# Fitting an antibody to a basic protein surface

How does a binder cover exposed hydrophobic side chains and backbone hydrogen-bonding groups when they lie among arginines and lysines that are costly to strip of water? This site on the abortive phage infection protein poses that problem, and our binder is an antibody Fv. All structures and outcomes here come from computation, with nothing measured in a laboratory.

Target: MDEQQATKILDQLRDGEVEEIHIKKDDFLLFRPFLVTRPDFKRFRGIAQRGGDVVYHYLDVARS

Starting design: VH: EVQLVESGAEVKKPGSSVKVSCKASGYISFNDIIHWVRQAPGQGLEWMGGINDLLVIEYYAQKFQGRVTITADESTSTAYMELSSLRSEDTAVYYCARDESEDNDMIEVWGQGTTVTVSS VL: QSALTQPASVSGSLGQSVTISCTGTSSDTEDYIYVSWYQQHPGKAPNLMIYEDKRASGVSNRFSGSKSGNTASLTISGLQAEDEADYYCSSDTESIIWVFGGGTKLTVL

This is the structural model for those sequences.
Amino acid sequence: MDEQQATKILDQLRDGEVEEIHIKKDDFLLFRPFLVTRPDFKRFRGIAQRGGDVVYHYLDVARS
Amino acid sequence: EVQLVESGAEVKKPGSSVKVSCKASGYISFNDIIHWVRQAPGQGLEWMGGINDLLVIEYYAQKFQGRVTITADESTSTAYMELSSLRSEDTAVYYCARDESEDNDMIEVWGQGTTVTVSS
Amino acid sequence: QSALTQPASVSGSLGQSVTISCTGTSSDTEDYIYVSWYQQHPGKAPNLMIYEDKRASGVSNRFSGSKSGNTASLTISGLQAEDEADYYCSSDTESIIWVFGGGTKLTVL
Repeated sequence: MDEQQATKILDQLRDGEVEEIHIKKDDFLLFRPFLVTRPDFKRFRGIAQRGGDVVYHYLDVARS
Repeated sequence: EVQLVESGAEVKKPGSSVKVSCKASGYISFNDIIHWVRQAPGQGLEWMGGINDLLVIEYYAQKFQGRVTITADESTSTAYMELSSLRSEDTAVYYCARDESEDNDMIEVWGQGTTVTVSS
Repeated sequence: QSALTQPASVSGSLGQSVTISCTGTSSDTEDYIYVSWYQQHPGKAPNLMIYEDKRASGVSNRFSGSKSGNTASLTISGLQAEDEADYYCSSDTESIIWVFGGGTKLTVL
């Protein structure tokens, strides 16, 4: 996963084009920097899955 | 040195919700995991879930999915656990605990515990 | 669905040694199981004793952890009255899911 791919899926989630995105365990280390550097990163909510995958949703109200 | 201080004891009716807070003091980072563990009277420890706020990741035990919401407020260094649709079997002591290790289950710091009593 | 199985109780005489076992229920953890061990006295929060076969800071060298296959063990040598407590193992047997064993009550005779 590269920057363009990560930015695209994060923007799709922000814009409501998808209801959730699924980040595979093996992609997480490459994905993480592009999430946490976003101005809106506190509007993302990750739910850990068995096996180490994470499912993200976009919040109406940012986390504090 | 890190300390975890939990909110006070609660008495609740069946069907209601409870929200327990866990405030970290001292030099703490929320880039670790804050766990929630409960213990019913005379029973063992039961992991409920946790949160890593820096990584924006919430963890839930399958048994509690749909009833537990775990959140954190970075500005106050406080984590929260909310348990809804309470039943008498939810009567327990609820602990928060801090895990500082990515690779191993090392929970060195525990809150004092919050007693939640659910009575009809 | 992973679980950690502990004996419900063990006992030992003062000055003797006891071993408490903790066995995983899944073969998908074919590596040696890594657990942490917690001691809990009545009315108190749990206290970390062992992690990855290492003693936590300030824990007596009478406490040691070991593992073999899908079983981890806590050994307490030179039993003292203060060792009478409940003992729990825990692990992230599903990578990101934490689980506790059912606990073992140690009685010192």

Binder residues carry H: or L: for the heavy or light chain, and target residues have no prefix. Numbering is sequential along each chain and follows no antibody scheme. Each mutant is made from the running best and compared with it.

## L:S95F

L:S95, in CDR-L3, only brushes G51. What L:S95F produces is essentially unaltered predicted binding, so serine stays. The phenylalanine rests against K25, but a new contact need not bring a net benefit.

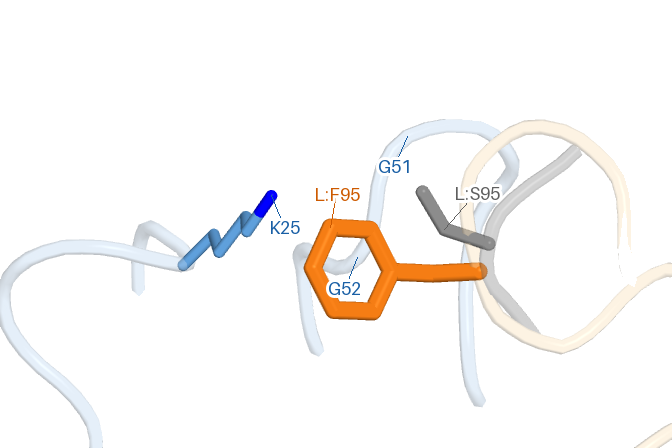
L:S95F is shown with the old side chain in gray, the new one in orange, and target K25, G51 and G52 in blue. The close-ups each come from a single predicted structure, whose polar contacts are dashed; the description keeps to bonds found in a majority of the models.

## H:E58D

H:E58, in CDR-H2, lies against R45 and I47, forms a salt bridge with R45, and hydrogen-bonds backbone to backbone with G46 and A48. We note H:E58D as probably a worse binder by prediction, and keep glutamate.

The mutant cannot be placed reliably on the target. Aspartate retains the charge but is one methylene shorter, so reach may matter.

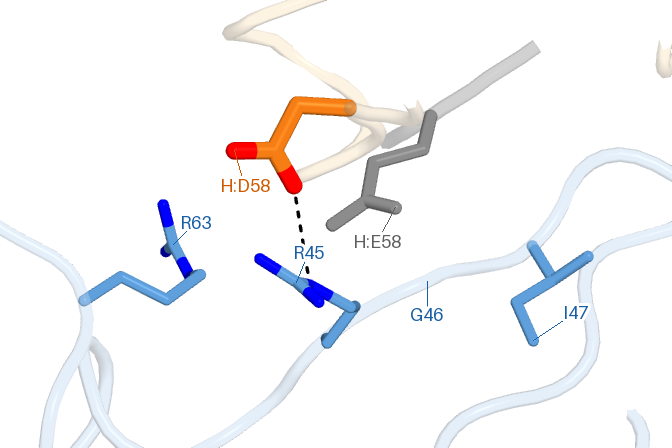
H:E58D is shown with target R45, G46, I47 and R63.

## H:D53E

H:D53, also in CDR-H2, forms a salt bridge with R63. The binder bearing H:D53E is predicted to engage the target about as tightly as the running best does, and the mutation is not kept.

The longer acid finds no stable partner, while H:L55 gains contact with F28. These changes may offset each other.

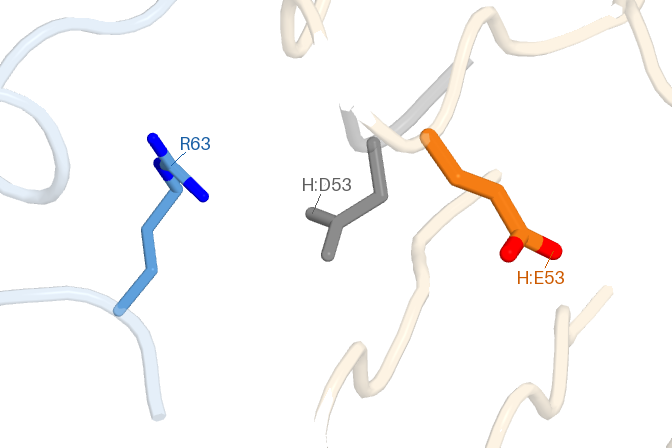
H:D53E is shown with target R63.

## H:L55A

H:L55, in CDR-H2, leans on R32 and makes a backbone hydrogen bond to Y56. The H:L55A mutant shows improved predicted binding and becomes the running best.

Alanine only grazes F28, R32, V36 and Y56. Meanwhile H:F30 settles against R32, and H:V56 loses contact with F41. Removing bulk may let the neighboring loops seat more comfortably.

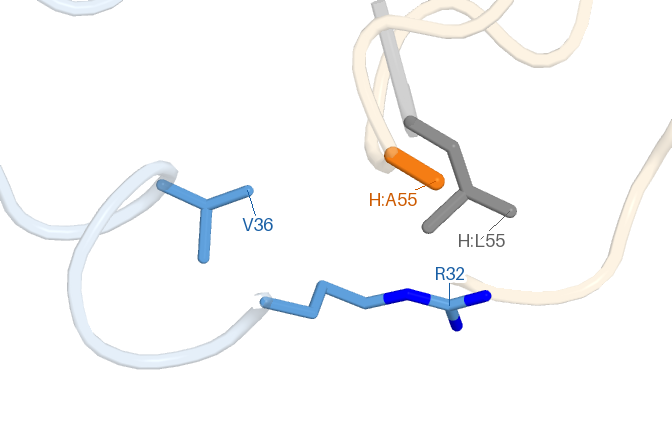
H:L55A is shown with target R32 and V36.

## H:E58T

In the new running best, H:E58 still pairs with R45 and with the backbone of G46 and A48. As I read the prediction, H:E58T is a large loss for binding, so it is dropped.

No dependable bound structure emerges. Threonine suits extended backbones, but it is short and neutral and presumably cannot replace the salt bridge.

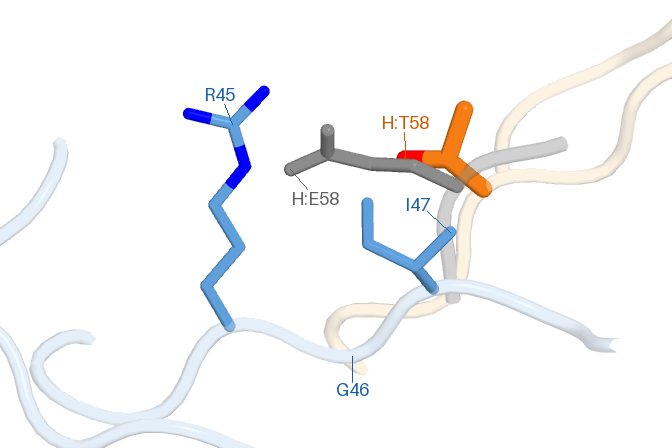
H:E58T is shown with target R45, G46 and I47.

## H:L54Y

H:L54, in CDR-H2, makes glancing contact with V36. Should the binder carry H:L54Y, its affinity is expected to fall, so leucine stays.

Tyrosine only skims R32 and V36. Such light contacts do not explain the loss.

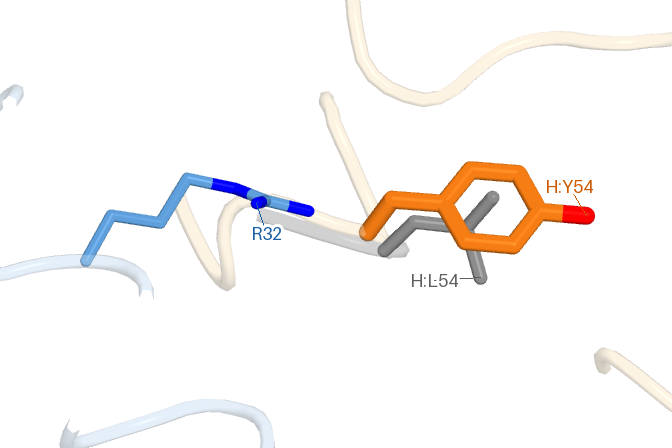
H:L54Y is shown with target R32.

## H:N31D

H:N31, in CDR-H1, sits just within reach of R32. What H:N31D produces is tighter predicted binding, and it joins H:L55A in the running best.

The aspartate has no persistent target contact, and H:V56 loses its backbone hydrogen bond with G46, so direct contacts do not account for the gain. One plausible cause is longer-range attraction between the added negative charge and this basic surface.

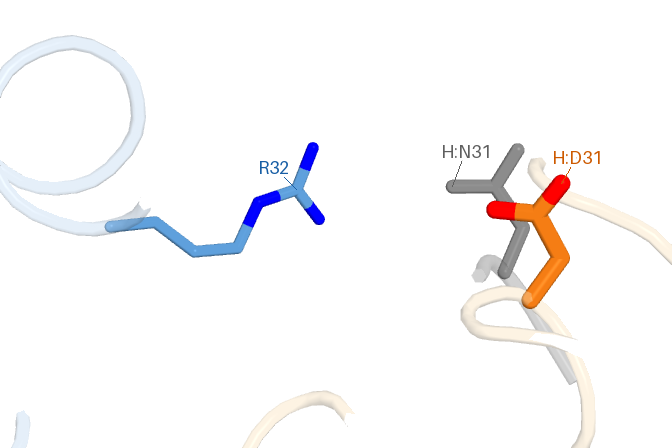
H:N31D is shown with target R32.

## H:E58A

This mutation cuts H:E58, the salt-bridge partner of R45, back to a methyl group. We record H:E58A as a far worse binder by prediction, and discard it.

The mutant's placement is uncertain. Alanine has the backbone groups needed to pair with G46 and A48, which suggests that those groups are insufficient without the glutamate side chain.

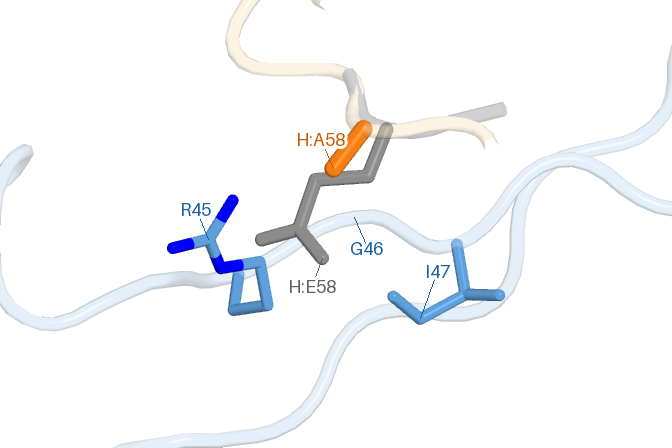
H:E58A is shown with target R45, G46 and I47.

## H:Y59L

H:Y59, the next residue in CDR-H2, rests on A48. The binder bearing H:Y59L is predicted to engage the target far less tightly than the running best does, so tyrosine stays.

There is no trustworthy complex to inspect. Leucine is hydrophobic, but its branched shape may be a poor substitute for a flat ring.

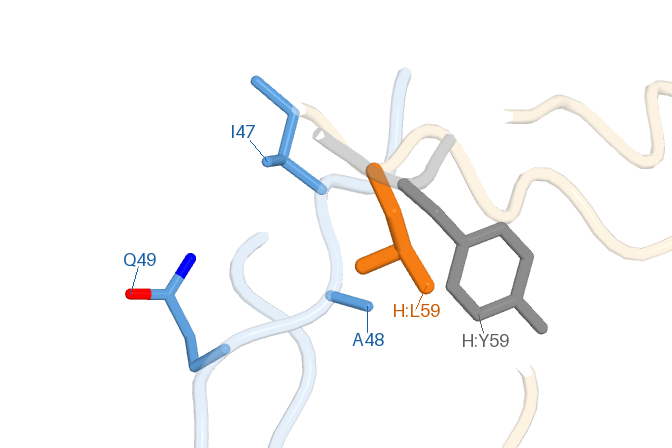
H:Y59L is laid onto the earlier design's pose, with target I47, A48 and Q49.

## H:E58F

Here an aromatic ring replaces H:E58, which lies along R45 and pairs with its charge. The H:E58F mutant shows greatly reduced predicted binding and is set aside.

Again, no binding arrangement is well defined. Aromatic rings can stack on arginine, but that possibility apparently does not make up for losing the carboxylate.

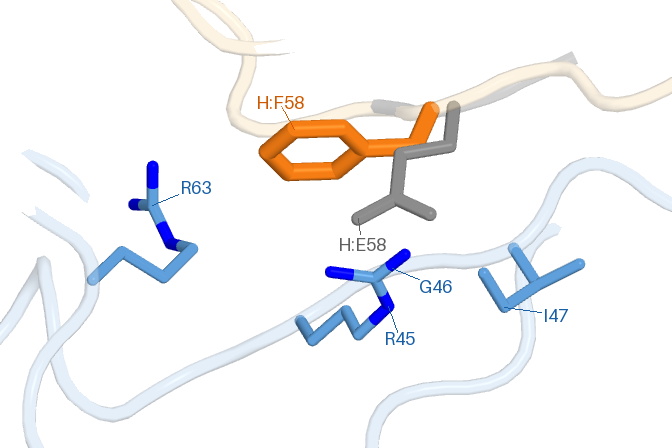
H:E58F is shown with target R45, G46, I47 and R63.

## L:S95T

L:S95 now lightly touches G51 and G52. The way I see the prediction, L:S95T is a non-event for binding, and serine remains.

Threonine gains contact with R50. Since phenylalanine also finds a partner without benefit, this position seems tolerant and probably contributes little through its side chain.

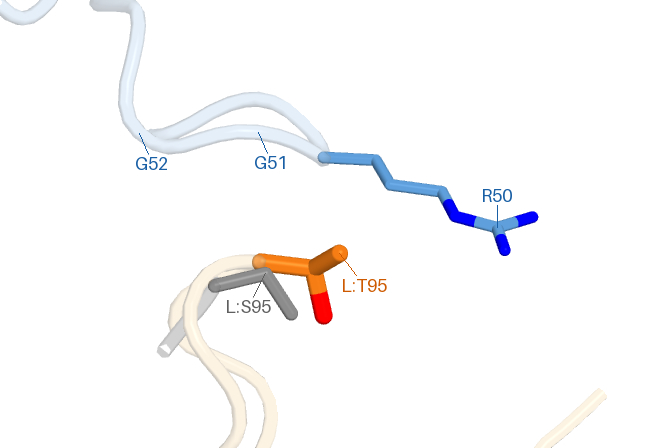
L:S95T is shown with target R50, G51 and G52.

## H:I57M

H:I57, in CDR-H2, nestles against F28 and A48. Should the binder carry H:I57M, its computed affinity falls, so we keep isoleucine.

Methionine retains both partners and reaches V54, while H:D53 gains a backbone hydrogen bond to R63. The contacts alone therefore do not explain the loss. A flexible methionine may cost more to hold still than a β-branched isoleucine.

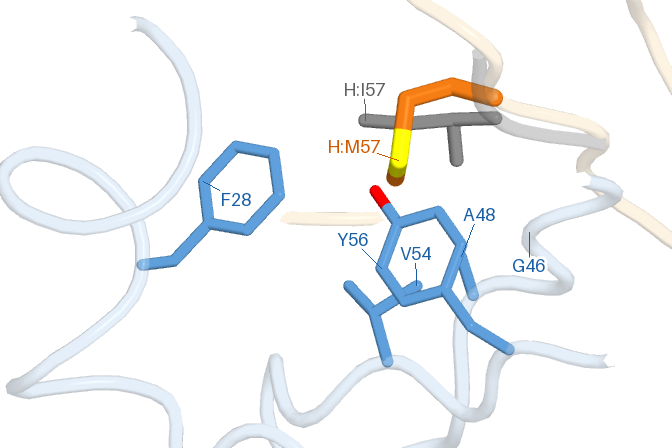
H:I57M is shown with target F28, G46, A48, V54 and Y56.

## H:Y59R

This mutation exchanges the ring of H:Y59, which covers A48, for a long cationic side chain. What H:Y59R produces is much weaker predicted binding, and it is not carried forward.

The complex cannot be modelled with confidence. Repulsion from the basic target may contribute, but neutral leucine also fares badly, so loss of the tyrosine ring is the simpler inference.

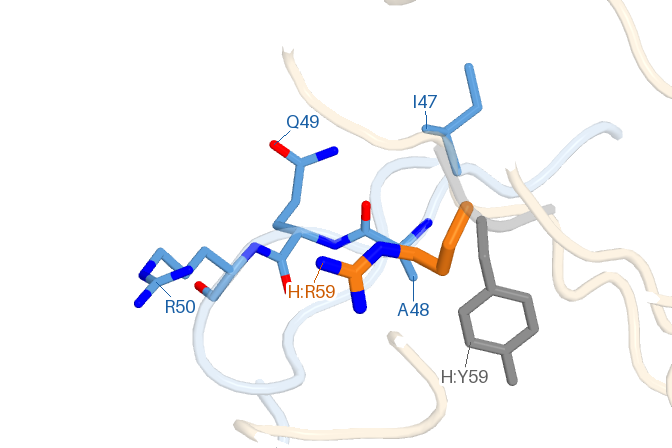
H:Y59R is laid onto the earlier design's pose, with target I47, A48, Q49 and R50.

## H:E58D alongside H:L55A and H:N31D

The shorter acid returns in a changed background, where H:E58 still engages R45, G46 and A48. We mark H:E58D as a far worse predicted binder here, and retain glutamate.

Its position on the target is again unresolved. Together with threonine, alanine and phenylalanine, aspartate suggests that this position needs both negative charge and sufficient length.

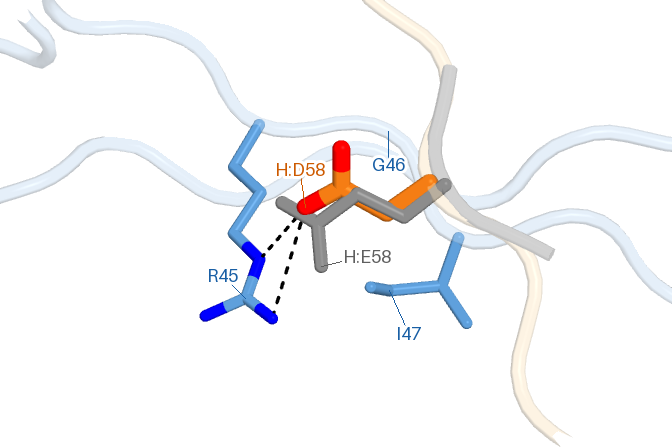
H:E58D is shown with target R45, G46 and I47.

## H:V56P

H:V56, in CDR-H2, now contacts L35, F44 and Y56, with a backbone hydrogen bond to Y56. The binder bearing H:V56P is predicted to engage the target more tightly than the running best does, and the mutation is kept.

Proline fits against F41, Y56 and R63 and preserves that hydrogen bond. H:D53 gains a salt bridge with K42 and a backbone hydrogen bond to R63, while H:L54 gains a backbone hydrogen bond to R32.

Proline's ring may hold the loop in a shape that suits these neighbors. Its lack of an amide hydrogen may cost little, because this position has already lost its backbone bond with G46.

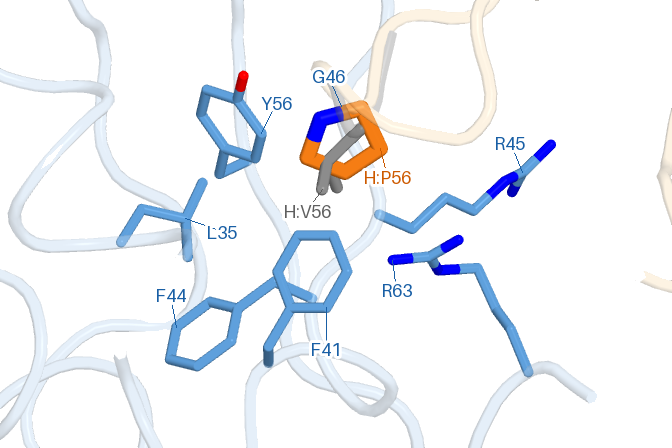
H:V56P is shown with target L35, F41, F44, R45, G46, Y56 and R63.

## H:N31D, H:L55A and H:V56P together

The overall best design carries these three mutations. Its predicted binding is far better than that of the start, and its interface is modelled with confidence. In this complex H:D31 does form a salt bridge with R32, and H:A55 makes a backbone hydrogen bond to the same arginine.

Final design: VH: EVQLVESGAEVKKPGSSVKVSCKASGYISFDDIIHWVRQAPGQGLEWMGGINDLAPIEYYAQKFQGRVTITADESTSTAYMELSSLRSEDTAVYYCARDESEDNDMIEVWGQGTTVTVSS VL: QSALTQPASVSGSLGQSVTISCTGTSSDTEDYIYVSWYQQHPGKAPNLMIYEDKRASGVSNRFSGSKSGNTASLTISGLQAEDEADYYCSSDTESIIWVFGGGTKLTVL

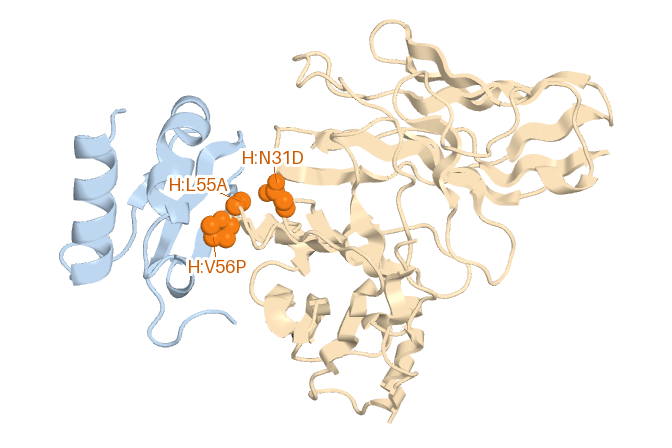
The whole final complex is shown with the target in pale blue, the binder in pale orange, and side chains that differ from the start as orange spheres.

## What this target wants from a binder

The predictions favor an interface built on CDR-H2, paired with the target strand at G46 and A48. They prefer glutamate at H:58 to reach R45, flanked by β-branched isoleucine at H:57 and aromatic tyrosine at H:59. Earlier in the loop, they favor a small side chain at H:55 and a rigid proline at H:56.

Around this core, acids meet the target's bases: H:D31 pairs with R32, H:D53 with K42 and R63, and H:E74 with K42. H:Y60, L:E94 and L:I96 extend the modelled interface, although they, like H:E74, are untested by mutation. L:95 accepts either replacement tried without gain.

The predictions argue against shortening or neutralizing H:E58, trading H:Y59 for an aliphatic or basic residue, and placing methionine at H:57 or tyrosine at H:54. On this surface they appear to favor loop shape and well-placed charge over simply adding contacts.